# Mutating an antibody Fv against a molybdopterin synthase sulfur carrier subunit

The target, a molybdopterin synthase sulfur carrier subunit from Gammaproteobacteria: MLKILYFARLRDEVGCSKELLQWQDHFASVNDIKTLLNQRGEPWQQAFSDNILHAVNQHVVQSDHAITDGDEIAFFPPVTGG

The starting Fv: VH: QVQLQESGPGLVKPSETLSLTCTVSGGSVDDEGVYWGWIRQPPGKGLEWIGSIYFKRITSYNPSLKSRVTISVDTSKNQFSLKMNSMTAADTAVYYCARGASDEYLDDDDGGGAGFEYWGQGTLVTVSS VL: QSALTQPPSVSGAPGQRVAISCTGSSAYIGDGNSVHWYQQLPRTAPKLLIYGNNKRPSGVPDRFSGSQSGTSASLVITGLQPEDEADYFCQSSVKDIALEVFGTGTKVTVL

Folding the sequences together gives this model.
């Protein structure tokens, strides 16, 4: 199982702060999880449309970062300028 | 008014661990519109970002320091902390805690994000045998 | 070594204009990365002077302005005053990875 966390605007848009996602053997990176969540349609498509950050096990990462079963993956909006 | 105050030892022996705490007043470490950072400045030299913590949980660290740095939040005391392992003489510096904000949180019409808008007074940490 | 380079010092007479450059690569300046500027008076904490490339916090005089073009940012001080004698630092907030980088710093001397 993966633990998915949503913070701030993303939490408000998707309507929950966390969920459990079943691990699948073909998952390789955070980007695979983003793709899966986007395939749900709205409100995920709008929430993930642009300018989001990712964390794996509490550390900020890029979307190509590798994942393993049992990981915690967080999604949140940028809190810095620009 | 948000105020930040660093506390911790002024002297650390080589190879030991530095532990600093920043006490926040006039605001909350649990505020989702802001982030909390540690910055240091060797005497007579420039500023170096150490790391930041977001949502009391998510961290980003200076890559050159990442292997020996931990930043954490204690909501019950309204504090955030820096732990830095394996201190050397090169780590002698003034250490600042600071707060940054997103553009949503800033009270201006342009909506751009800010750098670090609130700083502690700084605390000198000397690493000496 | 810092990824953002500033001149070590600049100087000007009262009433004059000074400019401070901050140069880096497209990894740090441009491409949606934000640049901020800080003033540091002797023995004090830095003070945010400019954020988001060109915005002033409440209470910062309009004689301070910031700009960004290409892989360079600039802080301009017009009507230079004796109290502007300080160290000035740029800082990049790197988009998408939450990385913060400070420039090498510039000492402004008022003649």
């Amino acid at each position: 199982m993966l633990k998915i966390l949503y913070f701030a605007r993303l939490r408000d848009e998707v309507g929950c702060s966390k969920e459990l996602l079943q691990w699948q053997d073909h998952f390789a990176s955070v980007n695979d999880i983003k793709t899966l969540l986007n395939q749900r349609g709205e409100p995920w498509q709008q929430a993930f449309s642009d300018n989001i950050l990712h964390a794996v096990n509490q550390h900020v990462v890029q979307s190509d970062h590798a994942i393993t079963d049992g990981d915690e993956i967080a999604f949140f909006p940028p809190v810095t300028g620009g | 008014q948000v105020q930040l105050q660093e506390s911790g030892p002024g002297l650390v022996k080589p190879s030991e661990t530095l532990s600093l705490t920043c006490t926040v007043s006039g605001g909350s470490v649990d505020d989702e519109g802001v982030y909390w950072g540690w910055i240091r400045q060797p005497p007579g030299k420039g500023l170096e970002w150490i790391g930041s913590i977001y949502f009391k949980r998510i961290t980003s660290y200076n890559p050159s320091l990442k292997s020996r740095v931990t930043i954490s939040v204690d909501t019950s005391k309204n504090q955030f902390s820096l732990k830095m392992n394996s201190m050397t003489a090169a780590d002698t510096a003034v250490y600042y805690c600071a707060r940054g904000a997103s553009d949503e949180y800033l009270d201006d019409d342009d909506g751009g994000g800010a750098g670090f808008e609130y700083w502690g007074q700084g605390t000198l940490v000397t690493v000496s045998s | 070594q810092s990824a953002l380079t500033q001149p070590p010092s600049v100087s000007g007479a009262p009433g004059q204009r000074v400019a401070i450059s901050c140069t880096g690569s497209s990894a740090y300046i441009g491409d949606g990365n934000s640049v901020h500027w800080y003033q540091q008076l002797p023995r004090t904490a830095p003070k945010l002077l400019i954020y988001g490339n060109n915005k002033r916090p409440s209470g910062v005089p309009d004689r301070f302005s910031g700009s960004q073009s290409g892989t360079s940012a600039s802080l301009v001080i017009t009507g230079l005053q004796p109290e502007d004698e300080a160290d000035y630092f740029c800082q990049s907030s790197v988009k998408d990875i939450a990385l913060e980088v400070f420039g090498t710093g510039t000492k402004v001397t008022v003649l």

Heavy-chain CDR-H2 covered a hydrophobic patch around target Phe7, Ala55 and Phe76 and paired backbones with target Gln58 and Val60. Heavy-chain Glu32 and Arg57 formed salt bridges with target Arg11 and Glu72, respectively, and both chains met the target's tail, Val79 to Gly82. Numbering ran sequentially along each chain.

All structures and binding changes came from computational prediction, not measurement. Each variant was built on the incumbent, the best design so far, and compared with it.

## Variant 1

Heavy-chain histidine in place of Tyr54, aspartate in place of Ser60 and tyrosine in place of Gly113, with light-chain aspartate in place of Glu100, sharply decreased predicted affinity. No reliable pose emerged. Charge beside target Val60 or bulk near the target's tail may have been responsible.

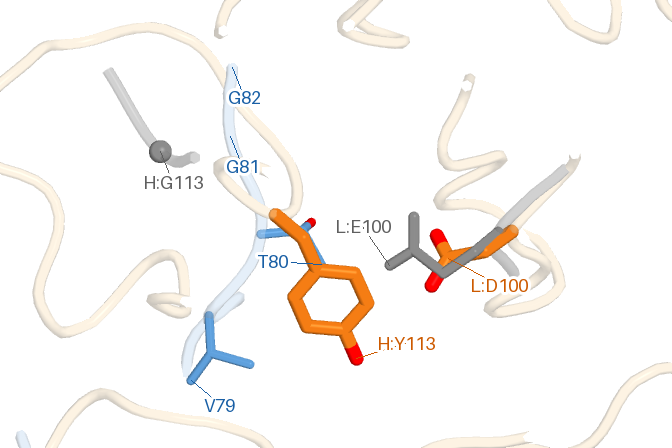
Heavy-chain Gly113 to tyrosine and light-chain Glu100 to aspartate, overlaid on the earlier pose near target Val79 to Gly82, with old side chains gray, new ones orange and target residues blue. Dashes in these pictures mark polar contacts in a single prediction; some don't hold up in repeat predictions, and the text doesn't count them.

## Variant 2

Heavy-chain isoleucine in place of Phe55 and methionine in place of Ile58 were predicted to be deleterious. Methionine kept its predecessor's partners, but the new isoleucine lost target Ala8 and the pose shifted. The patch appeared to select for shape as well as hydrophobicity.

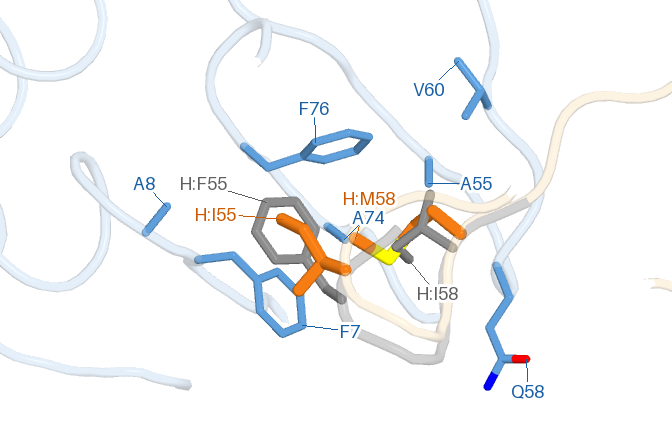
Heavy-chain Phe55 to isoleucine and Ile58 to methionine, near target Phe7, Ala8 and Phe76.

## Variant 3

Predicted affinity decreased with heavy-chain leucine in place of Phe55 and asparagine in place of Ser102. Asparagine still touched target Val79. Leucine held target Phe7 and Phe76 but missed Ala8, suggesting that it lacked the ring's reach.

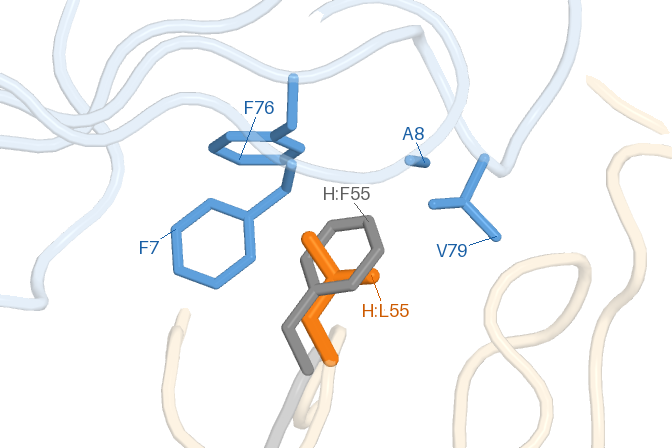
Heavy-chain Phe55 to leucine, near target Phe7, Ala8 and Phe76.

## Variant 4

Heavy-chain serine in place of Gly112 accompanied light-chain glutamine in place of Ser93, arginine in place of Lys95 and isoleucine in place of Glu100. The set was predicted to be harmful. Arginine hydrogen-bonded to target Gln62, but the Fv moved, separating light-chain Ile97 from that residue and heavy-chain Ser60 from target Val60. The new contacts apparently failed to compensate.

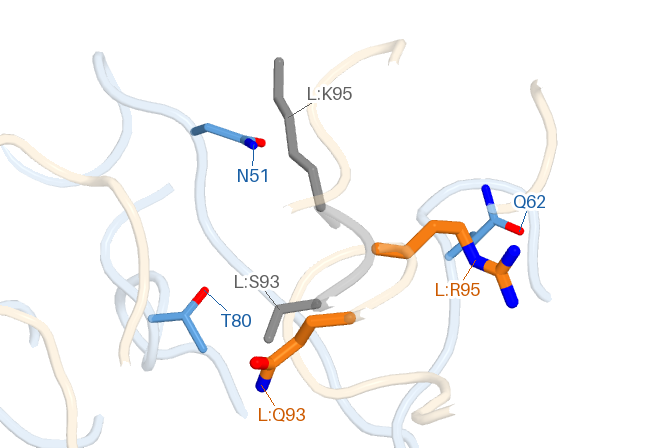
Light-chain Lys95 to arginine and Ser93 to glutamine, near target Asn51, Gln62 and Thr80.

## Variant 5

Heavy-chain tryptophan in place of Tyr54, phenylalanine in place of Ser102 and serine in place of Gly112, plus light-chain valine in place of Lys95, lowered predicted affinity. Tryptophan reached target Val60 and valine reached target Thr80, but heavy-chain Ser60 lost its contact as the pose changed. Larger rings around target Val79 may have displaced the Fv.

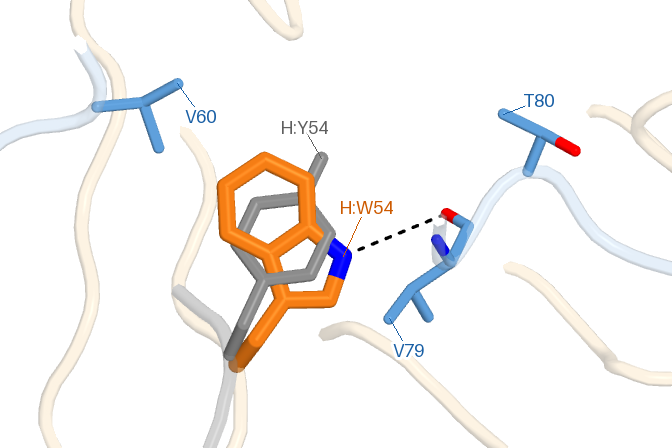
Heavy-chain Tyr54 to tryptophan, near target Val60, Val79 and Thr80.

## Variant 6

Heavy-chain asparagine in place of Ser102 and glutamate in place of Asp103 increased predicted affinity. Asparagine stayed against target Val79, while glutamate, one methylene longer than the unengaged aspartate, reached target Pro78. Neighbouring heavy-chain Glu104 gained a salt bridge to target Arg9 and contact with Pro77, suggesting a better-seated CDR-H3. This variant became the incumbent.

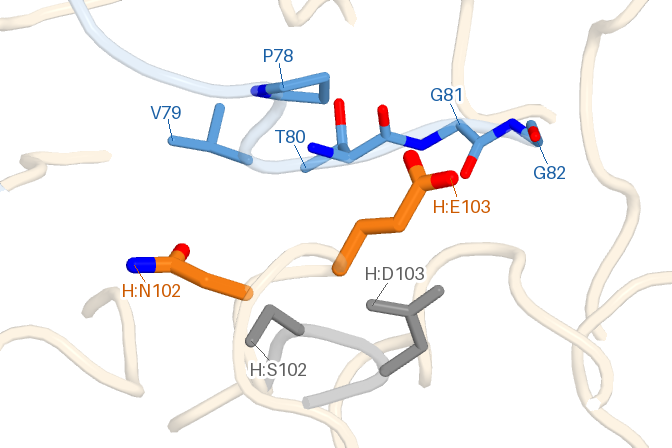
Heavy-chain Ser102 to asparagine and Asp103 to glutamate near target Pro78 and Val79, with the old binder overlaid on the new pose.

## Variant 7

Heavy-chain lysine in place of Glu103 and light-chain leucine in place of Ile97 were predicted to be neutral. Lysine kept target Pro78 and added hydrogen bonds to the tail's backbone, while leucine retained target Gln62. Negative charge at position 103 seemed dispensable, but the incumbent stayed.

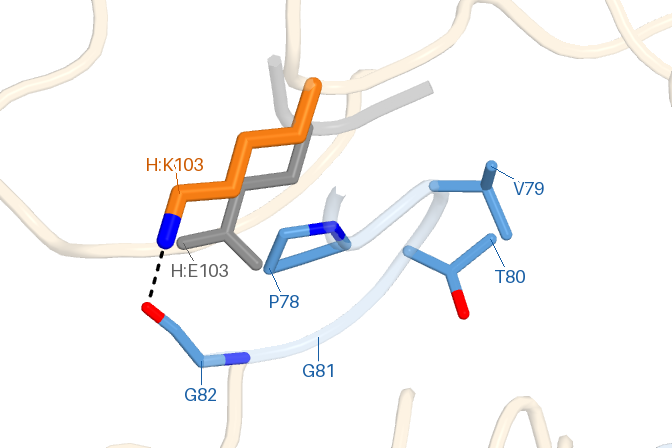
Heavy-chain Glu103 to lysine, near target Pro78 to Gly82.

## Variant 8

With heavy-chain arginine in place of Phe55 and phenylalanine in place of Tyr105, predicted affinity fell steeply. The complex could not be placed confidently. Both original rings had touched target Ala8, and burying arginine's charge against target Phe7 and Phe76 was a plausible cost.

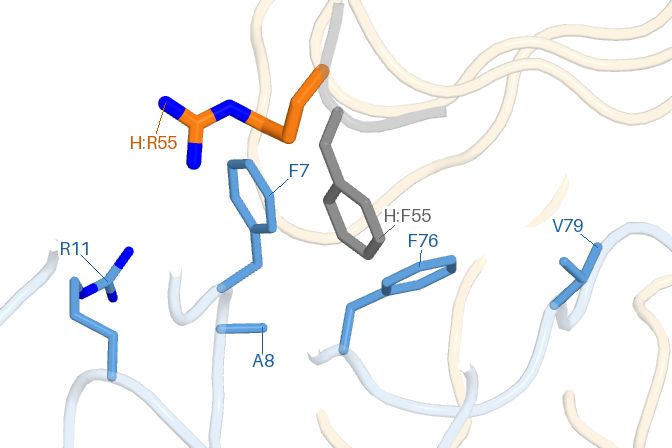
Heavy-chain Phe55 to arginine, near target Phe7, Arg11 and Phe76.

## Variant 9

Heavy-chain leucines in place of Phe55 and Tyr61, tryptophan in place of Asn102 and tyrosine in place of Glu103 were predicted to be strongly deleterious. In a shifted pose, tryptophan spread over target Pro77 to Val79. However, position 55 lost target Ala8 and Val79, position 61 lost target His59, and position 103 disengaged, which probably outweighed that gain.

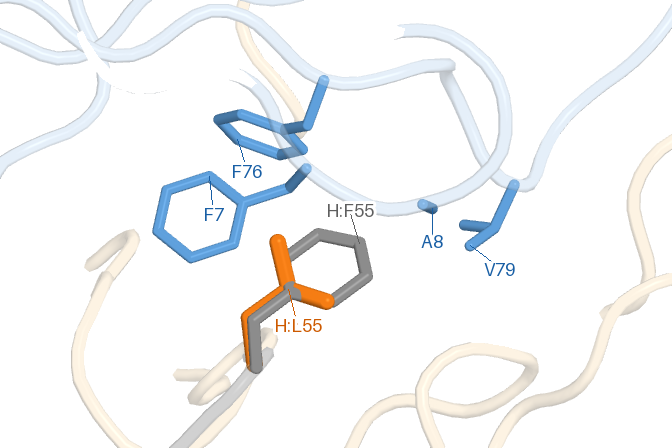
Heavy-chain Phe55 to leucine, near target Phe7, Ala8, Phe76 and Val79.

## Variant 10

Heavy-chain leucine in place of Glu32 and histidine in place of Tyr61 joined light-chain tyrosine in place of Ser34 and aspartate in place of Ser93. Predicted affinity decreased greatly. Although aspartate hydrogen-bonded to target Gly81, the salt bridge to target Arg11 and hydrogen bond to target Gly82 disappeared, and target His59 was now only grazed.

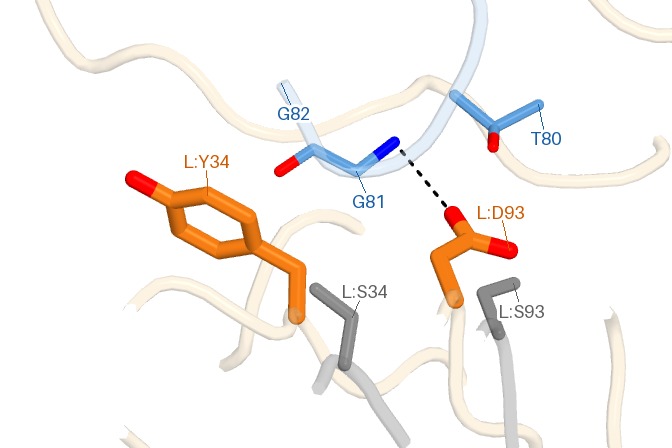
Light-chain Ser34 to tyrosine and Ser93 to aspartate, near target Thr80 to Gly82.

## Variant 11

Heavy-chain threonine in place of Tyr54 and leucine in place of Arg57, with light-chain asparagine in place of Ser34 and threonine in place of Glu100, were predicted to be very harmful. No dependable pose showed why, though leucine could not preserve the salt bridge to target Glu72, and threonine offered target Val79 less surface.

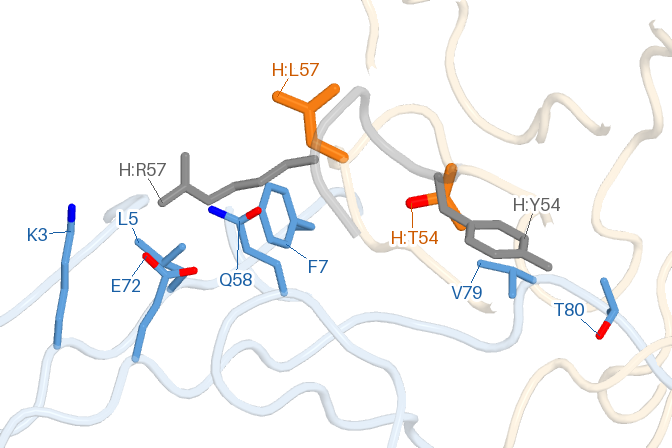
Heavy-chain Arg57 to leucine and Tyr54 to threonine, overlaid on the earlier pose near target Glu72 and Val79.

## Variant 12

Heavy-chain tryptophan in place of Glu32 and phenylalanine in place of Tyr105 caused a large decrease in predicted affinity. The binding geometry became uncertain. Removing the charge partner of target Arg11 was one explanation, but the phenylalanine, shared with variant 8, could also have contributed.

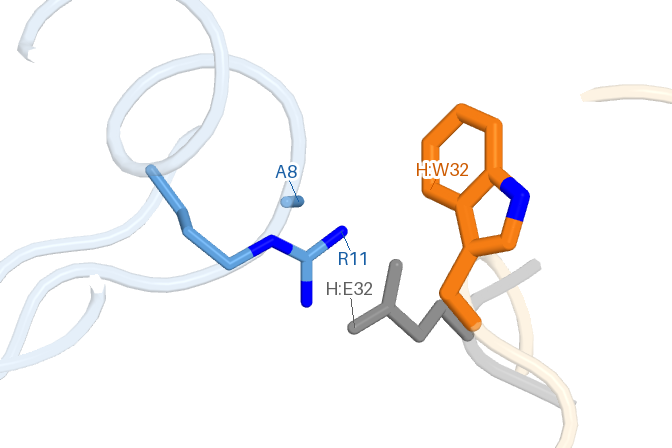
Heavy-chain Glu32 to tryptophan, near target Ala8 and Arg11.

## Variant 13

Heavy-chain asparagine in place of Arg57 and phenylalanine in place of Ile58 were predicted to be highly deleterious. The ring added contact with target Ala74, but the salt bridge to target Glu72 vanished, and heavy-chain Thr59 lost some hydrogen bonding to target Gln58 and His59. Extra bulk may have disturbed this polar network.

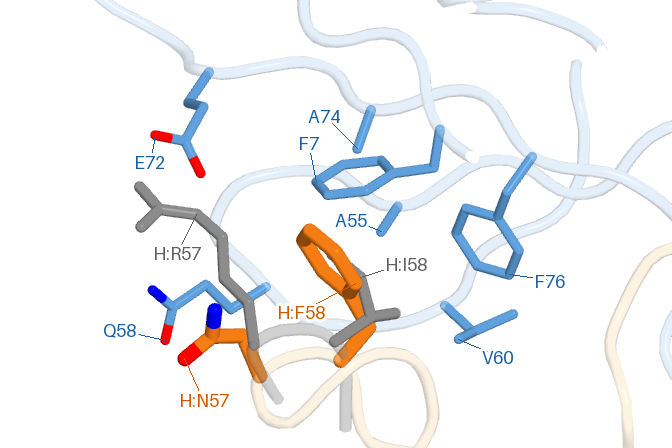
Heavy-chain Arg57 to asparagine and Ile58 to phenylalanine, near target Gln58, Glu72 and Ala74.

## Variant 14

Heavy-chain phenylalanine in place of Arg57 and arginine in place of Ile58 cut predicted affinity severely. No trustworthy pose remained. The chemistry seemed mismatched at both positions, with a nonpolar ring replacing the partner of target Glu72 and a charge entering the hydrophobic patch.

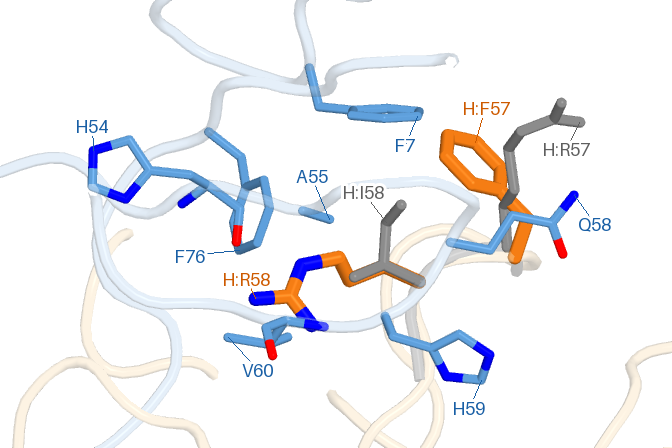
Heavy-chain Arg57 to phenylalanine and Ile58 to arginine, overlaid on the earlier pose near target Phe7, Gln58 and Phe76.

## Variant 15

Heavy-chain phenylalanine in place of Tyr54 and light-chain alanine in place of Ser93 were predicted to be beneficial. Each removed a hydroxyl. The ring's contacts widened from target Val79 to include Val60, Phe76 and Thr80, while alanine only brushed the tail. A less polar ring plausibly suited this surface, although neither mutation was tested alone. Both were carried forward.

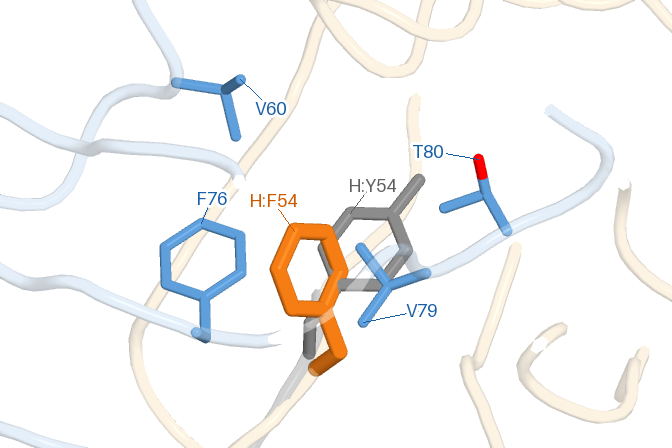
Heavy-chain Tyr54 to phenylalanine, near target Val60, Phe76, Val79 and Thr80.

## Variant 16

Heavy-chain lysine in place of Arg57, alanine in place of Ser60 and aspartate in place of Glu104, with light-chain aspartate in place of Gly32, raised predicted affinity. The salt bridges to target Glu72 and Arg9 survived, as did packing against target Val60. Heavy-chain Asp104 added a backbone hydrogen bond with target Pro78, perhaps because its shorter side chain drew the loop closer. The light-chain aspartate scarcely reached target Gly82. All four entered the incumbent, their separate effects unresolved.

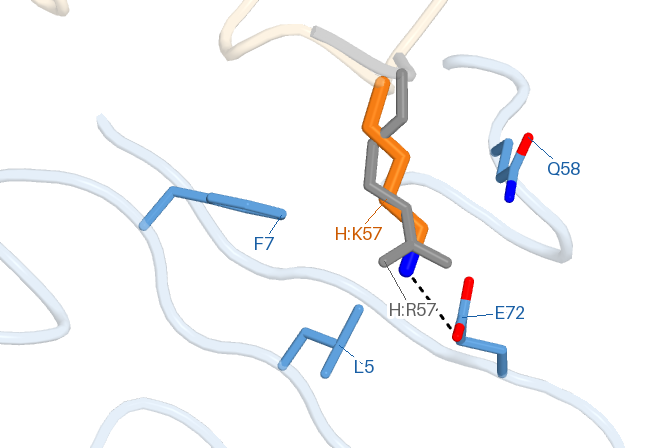
Heavy-chain Arg57 to lysine, near target Phe7, Gln58 and Glu72.

## Variant 17

Heavy-chain tyrosine in place of Phe55 and light-chain histidine in place of Asn33 were predicted to be harmful. Tyrosine lost target Val79, histidine lost target Gly82, and heavy-chain Glu103 released target Pro78 and Val79. Either mutation might have loosened the hold on the tail.

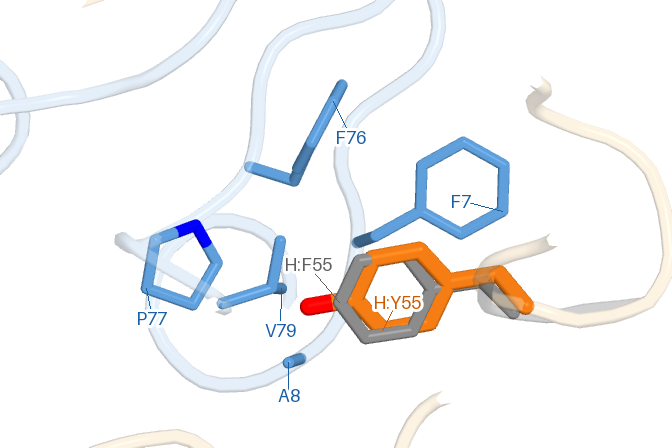
Heavy-chain Phe55 to tyrosine, near target Phe7, Phe76 and Val79.

## Variant 18

Heavy-chain tyrosine in place of Val34 and lysine in place of Ala101 left predicted affinity essentially unchanged. Before and after, position 34 had no lasting target contact and position 101 only skimmed target Val79, which probably explained the tolerance. The incumbent was retained.

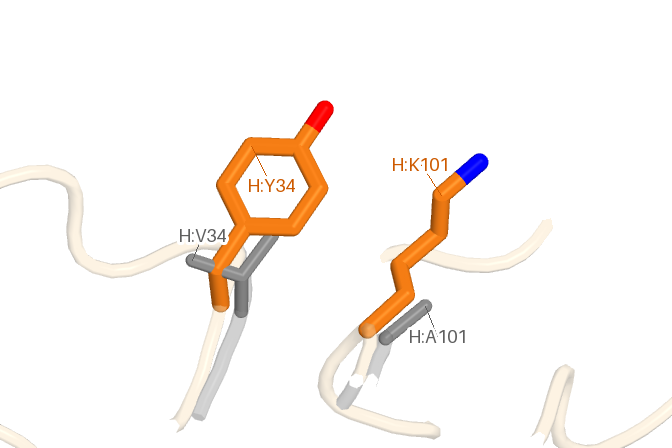
Heavy-chain Val34 to tyrosine and Ala101 to lysine, with no target residue close enough to draw.

## What the predictions favored

The best design was variant 16: VH: QVQLQESGPGLVKPSETLSLTCTVSGGSVDDEGVYWGWIRQPPGKGLEWIGSIFFKKITAYNPSLKSRVTISVDTSKNQFSLKMNSMTAADTAVYYCARGANEDYLDDDDGGGAGFEYWGQGTLVTVSS VL: QSALTQPPSVSGAPGQRVAISCTGSSAYIGDDNSVHWYQQLPRTAPKLLIYGNNKRPSGVPDRFSGSQSGTSASLVITGLQPEDEADYFCQSAVKDIALEVFGTGTKVTVL

Its interface was confidently modelled, and its predicted affinity far exceeded that of the start. It had acquired heavy-chain Phe54, Lys57, Ala60, Asn102, Glu103 and Asp104, and light-chain Asp32 and Ala93.

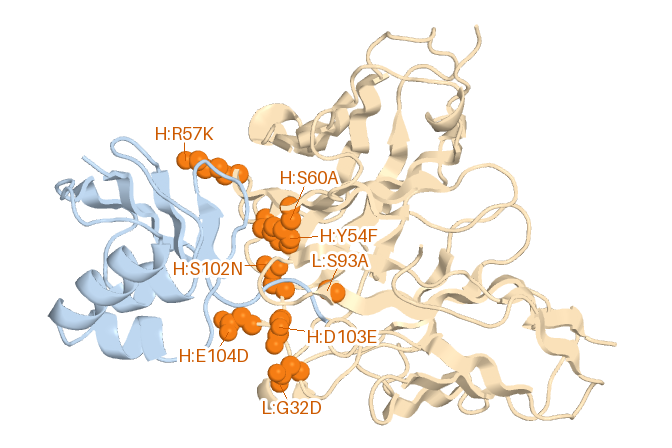
The final complex, with the target pale blue, the binder pale orange and side chains that differ from the start as orange spheres.

The predictions favored a closely fitted nonpolar core: heavy-chain Phe55 and Ile58 on target Phe7 and Phe76, and heavy-chain Phe54 on target Val79. Alongside it, heavy-chain Thr59 supplied hydrogen bonds, a small residue at 60 met target Val60, and tyrosine at 61 covered target His59.

Around that core they favored complementary heavy-chain charges, with acids at 32 and 104 for target Arg11 and Arg9 and a base at 57 for target Glu72. Heavy-chain Glu103 and Asp104 held target Val79 and Pro78 through backbone hydrogen bonds, while light-chain Asn33, Ile97 and Glu100 completed the rim.

Because mutations always came in groups, the cautions remained inferences. The predictions argued against replacing heavy-chain Phe55 or Ile58, adding charge to the hydrophobic patch, giving up salt bridges, and placing large rings at heavy-chain position 102. They favored small adjustments of length and polarity that preserved the core and its charge pairs.